Substitutions in a nanobody against a bacterial lipoyl-binding domain-containing protein

Target sequence: MPIVAETAGTLWKIIAAPGAAQARDATLVIIESMKMEIPVEAPADGYVVEYRVTEGELVEEGQVLALYIPAD

Starting nanobody, numbered sequentially along the chain: QVQLQESGGGLVQPGGSLRLSCAASGSTSGISRMGWYRQAPGKQRELVAAINRRGSTNYADSVKGRFTISRDNAKNTVYLQMNSLKPEDTAVYYCTAFDLVLNVRYWGQGTQVTVSS

Structure prediction before any mutation:
């Protein structure tokens, strides 16, 4: 499933390594928007397959940041 | 389909306080971050405060120390306590919620806050 940016900003940090198990609501990446650090969180238990963005990249609202595999 | 219902706006004197509430109803299981934007006449809409399901908060610099966002996950309701209000806080305040599963943002209809002598 796609993980998208909730708001436009700069992709500041990638926190979750691809393949690493994540709990629901765990922080995957942090977007800096209007001087605020906005975490982008896991929608369910699962893991990131791959990132479509890199740290420092400008992102738009709704832009796909990562592909995510939820656990069954 | 999520509906957001705001309440608590009104007219208040400078230095006063208001408390906004926003209740989410409908298919709310994917809702994560909830929060408030505001828009004053002639200005762009700006994020005021946000809170995630775990209680982590973000505030605009202009409201830090005066506004407090809180959340009741059982009621899918977010609150904004606004203290030490200033005329520059005058705006329509919009509740917002983001669904992490559907990747959709929902907006309330807005509630007017007016700070005037």
């Amino acid at each position: 499933m796609p993980i998208v940016a909730e708001t436009a900003g700069t992709l500041w940090k990638i926190i979750a390594a691809p393949g690493a198990a994540q709990a629901r609501d765990a922080t995957l990446v942090i977007i800096e928007s209007m001087k605020m650090e906005i975490p982008v969180e896991a929608p369910a238990d699962g893991y990131v397959v791959e990132y479509r963005v890199t740290e420092g990249e400008l992102v738009e609202e709704g832009q796909v940041l990562a592909l995510y595999i939820p656990a069954d | 389909q999520v509906q957001l219902q705001e309440s608590g706006g009104g007219l208040v004197q400078p230095g006063g306080s208001l408390r906004l509430s926003c209740a989410a109803s409908g298919s709310t299981s994917g809702i994560s971050r909830m929060g408030w934007y505001r828009q004053a006449p002639g200005k762009q809409r700006e994020l005021v405060a946000a809170i995630n399901r775990r209680g982590s908060t973000n505030y605009a610099d202009s409201v830090k120390g005066r506004f407090t966002i809180s959340r009741d996950n059982a009621k899918n309701t977010v609150y904004l306590q606004m203290n030490s209000l200033k005329p520059e806080d005058t705006a329509v305040y919009y509740c917002t919620a983001f669904d992490l599963v559907l990747n959709v943002r929902y907006w309330g209809q807005g509630t007017q806050v007016t700070v005037s002598s």

Every structure and every change in binding described here comes from computation, not measurement.

Round 1 introduces S29D in CDR1 and S56I in CDR2. Predicted binding with the pair improves. Neither serine had a steady contact, and the replacements only graze the target, D29 at R24 and I56 at P39. Elsewhere, binder R33 gains packing against target E6, binder N58 shifts its packing from target I38 to M36, and binder S32 loses its hydrogen bond to target E41. These small shifts do not clearly explain the gain. Both substitutions enter the working design.

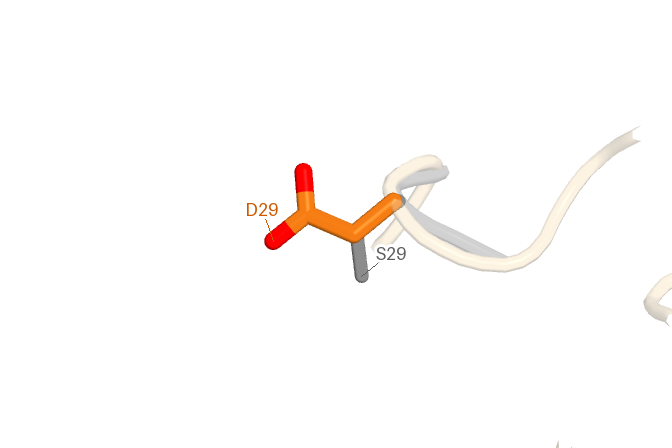
S29D, with no target residue near enough to draw; close-ups show the old side chain in gray, the new one in orange and target residues in blue. Throughout, dashed lines are the polar contacts of just the one model drawn; some don't hold up in repeat predictions, and the text doesn't count them.

Round 2 tries L100Y in CDR3. In the model, it appears to boost binding. The leucine packed against target E41 and P43. Tyrosine keeps those contacts, extends the packing to R24 and A42, and hydrogen-bonds to R24 and D25. The site probably suits a broad ring with a polar tip, since a hydroxyl can both donate and accept hydrogen bonds among these charged residues. Y100 is carried forward.

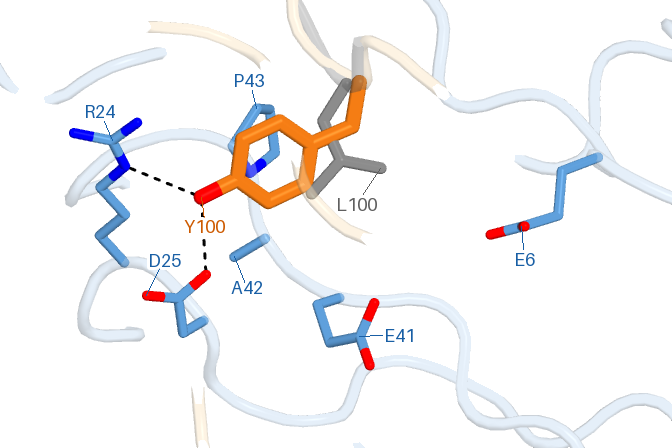
L100Y beside target E6, R24, D25, E41, A42 and P43.

Round 3 combines Y59F in CDR2 with Y100H. The predicted affinity falls far below that of the working design. Binder position 59 only brushes target M36 with either ring. H100 still packs against target E41 and P43 but loses all contact with R24, D25 and A42. The shorter reach of histidine is the likelier cause, though Y59F is not tested alone. Neither is kept.

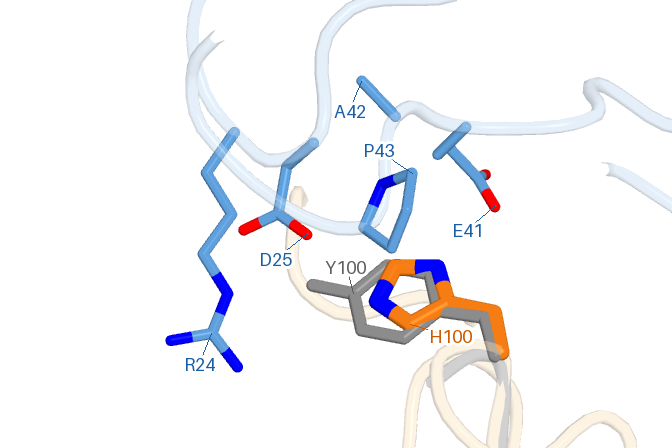
Y100H with target R24, D25, E41, A42 and P43.

Round 4 pairs R53P in CDR2 with Y100R. Modelled binding worsens sharply. Proline stays against target D25 but gives up the salt bridge that R53 made there. R100 forms its own salt bridge to D25 and a hydrogen bond to the backbone of target A42, yet it packs only against P43 and brings positive charge close to target R24. Lost packing, repulsion and a stiffened CDR2 could all contribute, and the pair is dropped.

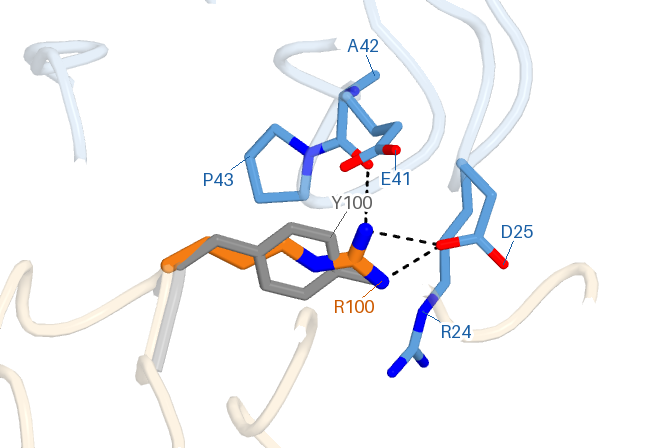
Y100R among target R24, D25, E41, A42 and P43.

Round 5 tests N103G in CDR3, which appears to compromise predicted binding. The asparagine hydrogen-bonded to the backbone of target P2 and packed against V4, on the N-terminal strand. Glycine loses the bond and hardly reaches V4. Binder R105 gains a salt bridge to target E61, but this apparently does not make up for the missing side chain. N103 stays.

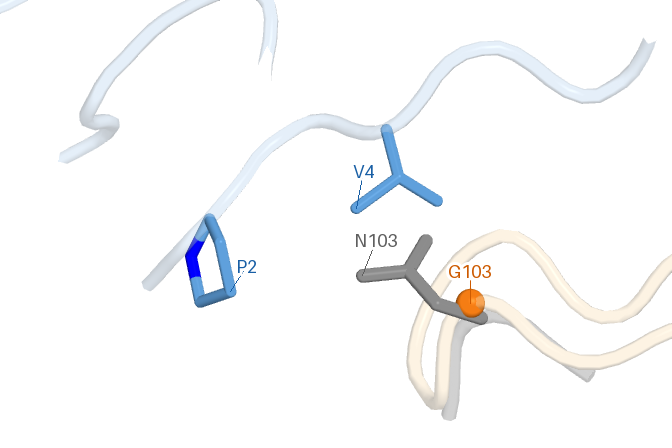
N103G next to target P2 and V4.

Round 6 makes D29S and S32G, both in CDR1. The expected affinity exceeds that of the working design. By now binder position 29 hydrogen-bonds to target R24 through its backbone, and it does so as either aspartate or serine. Position 32 has no steady contact before or after. The new contacts lie elsewhere, with binder R33 packing against target I38 and framework L47 against target M34. Glycine may let the loop settle differently, but the two effects cannot be separated. Both are kept, returning position 29 to its starting residue.

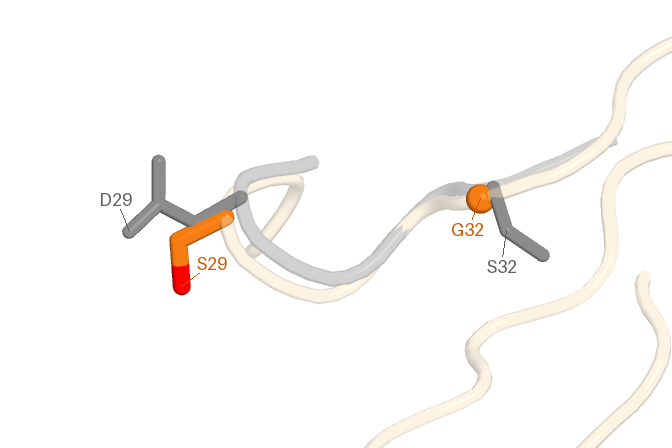
D29S and S32G, with no target residue close enough to be drawn.

Round 7 brings F98Y and N103T into CDR3. Binding is predicted to worsen. Y98 lies against target E6 as the phenylalanine did, and its hydroxyl finds no partner on the target. T103 keeps the packing on target V4 but loses the hydrogen bond to the P2 backbone, while binder R105 loses its bond to the backbone of target E6. Fewer backbone hydrogen bonds may explain the decline. Both substitutions are set aside.

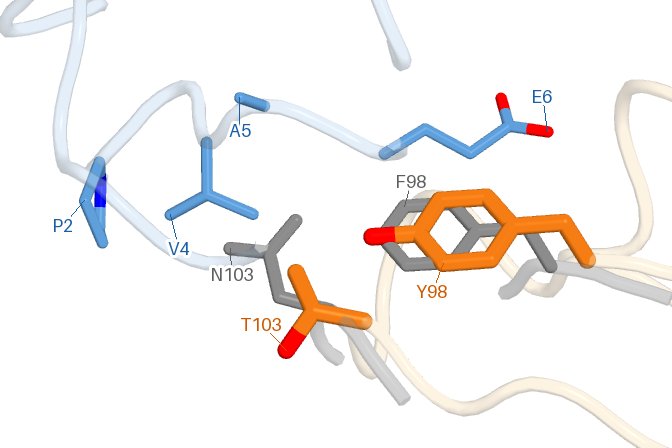
F98Y and N103T with target P2, V4, A5 and E6.

Round 8 tries N103P alone. In the prediction, it appears to weaken binding. Proline packs against target V4 but has no donor for the P2 backbone, and binder L47 loses its packing on target M34. Together with the glycine and threonine variants, this suggests that touching V4 is not enough and that the asparagine's hydrogen bond is useful. The working design keeps N103.

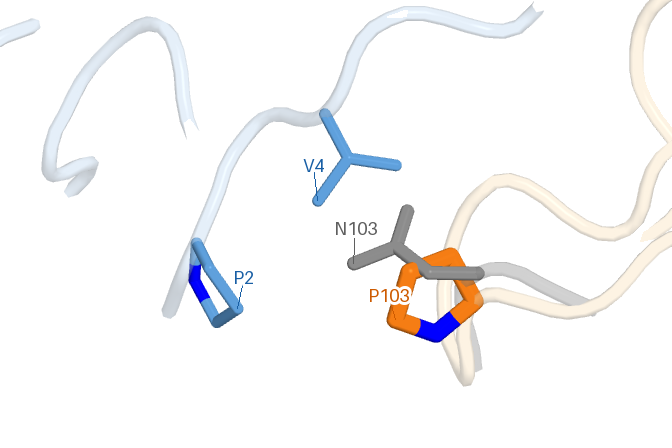
N103P beside target P2 and V4.

Round 9 combines F98R and V101L in CDR3. The computed affinity trails that of the working design by a wide margin. R98 packs against target E6 without forming a salt bridge, despite the opposite charges. L101 presses on target P43, where valine only skimmed M1 and P43. Binder Y100 trades its hydrogen bond to target D25 for one to E41, and the packing of binder R33 on target I38 and binder L47 on target M34 is lost. Either substitution could be unsettling its neighbors, and neither is kept.

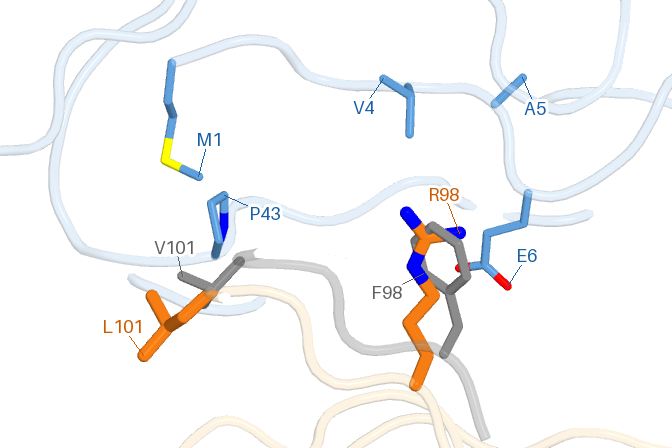
F98R and V101L with target M1, V4, A5, E6 and P43.

Round 10 pairs F98Y with Y100F. Predicted binding with these substitutions worsens. Y98 again just packs against target E6. F100 covers target R24, E41, A42 and P43, but without a hydroxyl it cannot hydrogen-bond to R24 or D25. This fits the idea that the tyrosine's tip matters as well as its ring, although F98Y may share the cost. The pair is discarded.

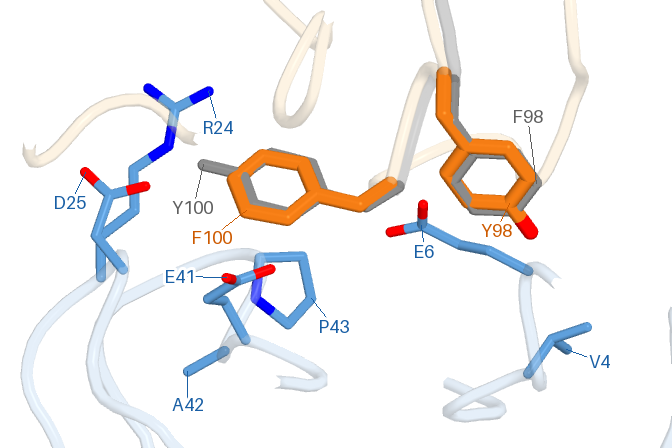
Y100F and F98Y with target V4, E6, R24, D25, E41, A42 and P43.

Round 11 introduces F98K and R105K in CDR3. Together they appear to compromise predicted binding severely. Both original residues engaged target E6, F98 by packing and R105 through a salt bridge and a hydrogen bond to its backbone. The variant cannot be placed reliably on the target, so its contacts are unknown. Lysine has neither a flat ring nor arginine's spread of hydrogen-bond donors, and positive charge alone may be insufficient here. Neither lysine is kept.

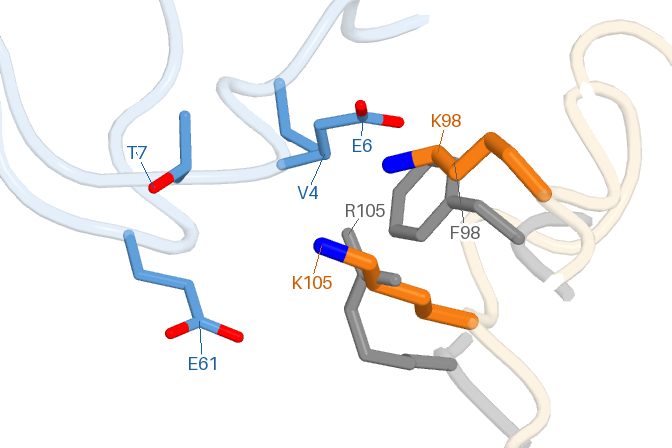
R105K and F98K with target V4, E6, T7 and E61.

Round 12 tests S29V in CDR1. The predicted affinity roughly equals that of the working design. Valine keeps the hydrogen bond to target R24, as serine and aspartate do. Because that bond comes from the binder's backbone, the side chain probably matters little to it. With nothing gained, S29 stays.

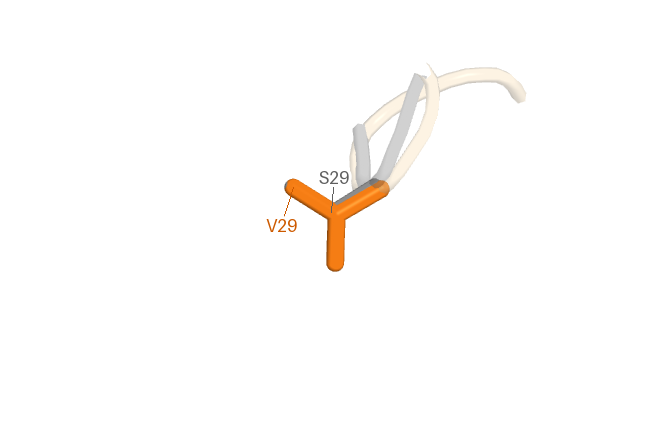
S29V, with no target residue within drawing range.

Round 13 makes R33H in CDR1. Modelled binding worsens drastically. The arginine formed salt bridges to target E6 and E41, hydrogen-bonded to the backbone of P39 and packed against E6 and I38. With histidine, no dependable binding arrangement emerges. A short, mostly neutral side chain presumably cannot span the glutamates or balance their charge. This substitution is made alone, so it points directly to R33 as an anchor, and the arginine is retained.

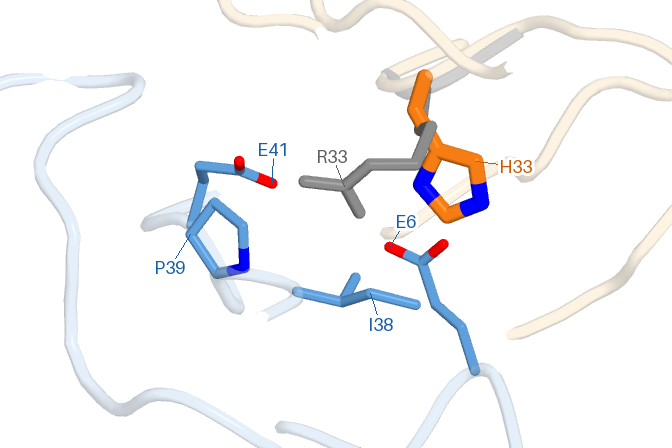
R33H, laid onto the earlier design's pose, with target E6, I38, P39 and E41.

Round 14 combines Y100L and N103Y. In the model, the pair appears to reduce binding greatly. L100 touches only target P43, giving up the hydrogen bonds to R24 and D25 and the packing on E41 and A42. Y103 retains a bond to the backbone of target P2 and packs against P2 and V4, but binder R105 loses its bond to the target E6 backbone. Round 2 suggests that leucine accounts for part of the drop, and the bulkier residue at 103 may add to it. Both are dropped.

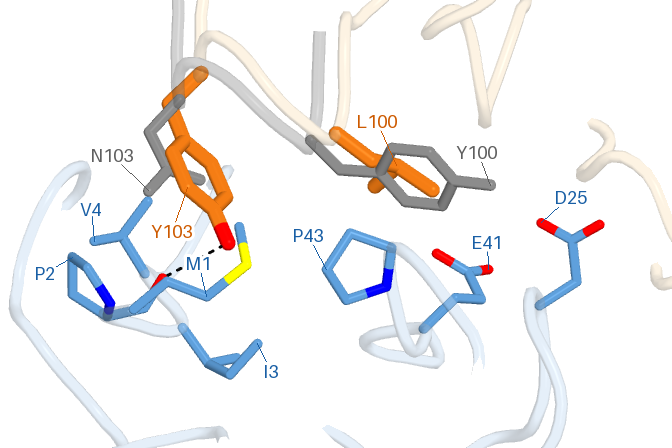
Y100L and N103Y with target M1, P2, I3, V4, D25, E41 and P43.

Round 15 pairs R33T with R105H. The expected affinity lies far below that of the working design. These substitutions remove both arginines that formed salt bridges to target E6, along with the link from binder R33 to target E41, and the variant has no trustworthy placement on the target. Losing R33 could be enough, judging by round 13, so the cost of R105H remains unknown. Both arginines stay.

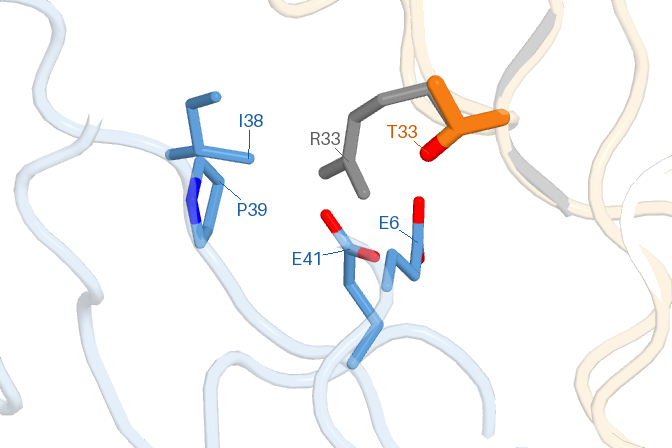
R33T, superimposed on the earlier design's pose, with target E6, I38, P39 and E41.

Round 16 tries R54N in CDR2. Predicted binding holds at about the same level. The arginine packed against target D25 and hydrogen-bonded to its backbone and to T27, whereas asparagine makes only glancing contact with D25. The contacts do not explain why so little changes, though exposed hydrogen bonds often add little when water can replace them. The working design keeps R54.

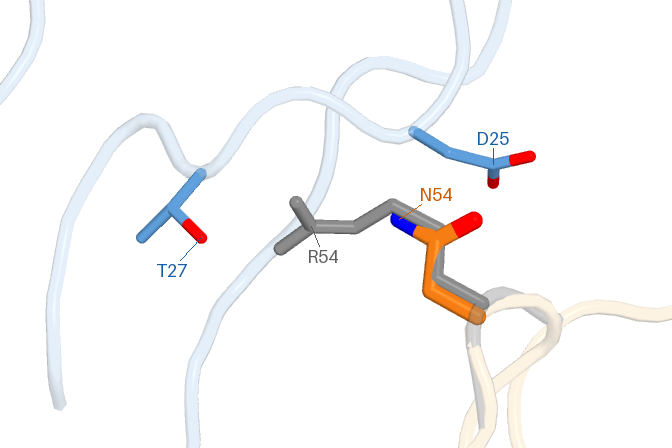
R54N near target D25 and T27.

Round 17 restores two starting residues with I56S and Y100L. This appears to compromise modelled binding. Binder position 56 has no steady contact with either side chain. L100 again packs only against target P43 and loses the hydrogen bonds to R24 and D25, and binder R33 no longer packs against target I38. The result agrees with the preference for tyrosine in round 2, but leaves the value of I56 unresolved. Neither reversion is kept.

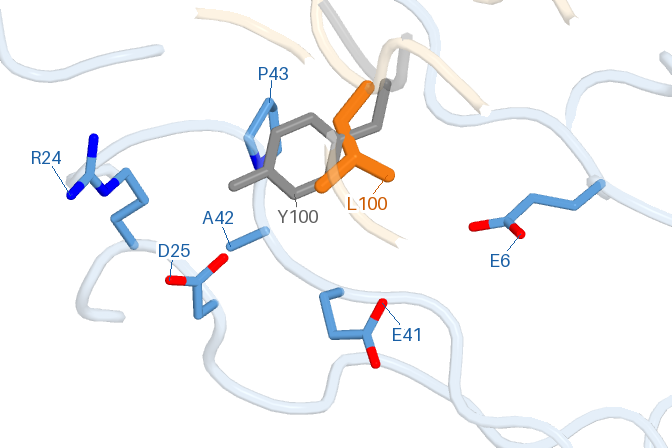
Y100L with target E6, R24, D25, E41, A42 and P43.

Round 18 combines R33H with V101G in CDR3. The predicted affinity trails that of the working design by a long way. Binder V101 had only marginal contact with target M1 and P43, while R33 tied together target E6, I38, P39 and E41. The variant's position on the target is again uncertain. R33H had the same effect alone, so little can be concluded about glycine at 101. Both are rejected.

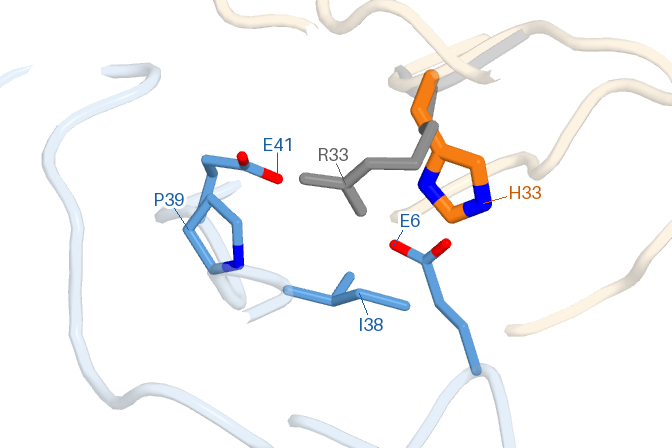
R33H, overlaid on the earlier design's pose, with target E6, I38, P39 and E41.

Round 19 pairs R53H with Y100R. Computed binding worsens steeply. H53 loses the salt bridge to target D25 and only brushes R24 and D25. R100 forms salt bridges to target D25 and E41 and bonds to the A42 backbone, but again sits near the positive R24 and packs only against P43. Binder R105 switches its salt bridge from target E6 to E61, binder N58 gains packing on target I38, and binder L47 loses it on M34. The new salt bridges do not rescue the pair, which is dropped. As in round 4, the effects at 53 and 100 cannot be separated.

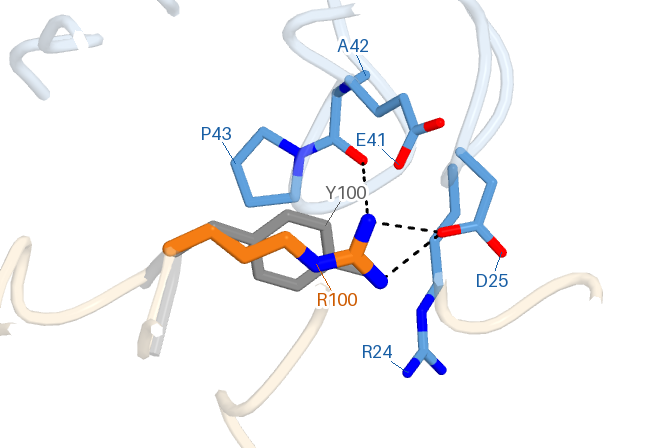
Y100R against target R24, D25, E41, A42 and P43.

The best design overall is the one from round 6, which differs from the start by S32G, S56I and L100Y. It is predicted to bind far better than the starting nanobody, and its interface is modelled with confidence.

Final sequence: QVQLQESGGGLVQPGGSLRLSCAASGSTSGIGRMGWYRQAPGKQRELVAAINRRGITNYADSVKGRFTISRDNAKNTVYLQMNSLKPEDTAVYYCTAFDYVLNVRYWGQGTQVTVSS

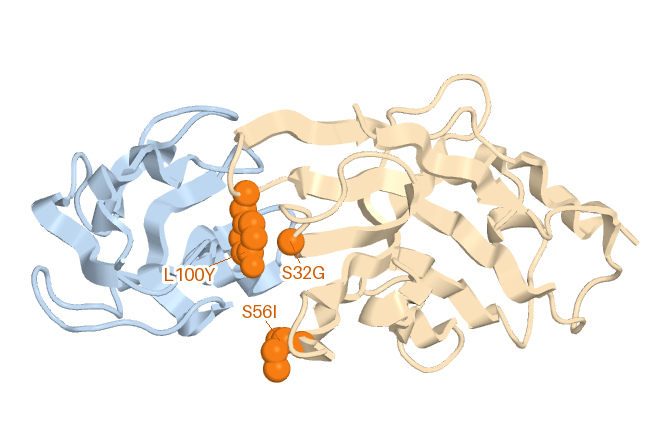
The whole final complex, with the target in pale blue, the binder in pale orange and the side chains that differ from the start as orange spheres.

Against this target, the predictions most clearly favor arginine at binder position 33 and tyrosine at 100. The arginine supplies a long, positive side chain that joins target E6 and E41 and reaches the P39 backbone. The tyrosine supplies a ring to cover target E41, A42 and P43, and a hydroxyl for R24 and D25. At 103 they favor asparagine, which bonds to the target P2 backbone while resting on V4.

With less certainty, since these positions change only in pairs, they favor phenylalanine at 98 and arginine at 105 against target E6, and arginine at 53 against target D25. Binder N52 hydrogen-bonds to target E41, binder N58 to the target E37 backbone, and binder L47 packs against target M34 and M36, but none of them is varied. G32 and I56 arrive in favorable pairs without steady contacts of their own. Binder positions 29 and 54 tolerate valine and asparagine, respectively.

The predictions argue against shortening or neutralizing binder R33, removing the ring or hydroxyl of Y100, and giving up the backbone hydrogen bond made by N103. They also give no support for adding positive charge simply because the target site is acidic: every variant with arginine or lysine at 98, or arginine at 100 beside target R24, is predicted to bind far worse, though each carries another substitution too.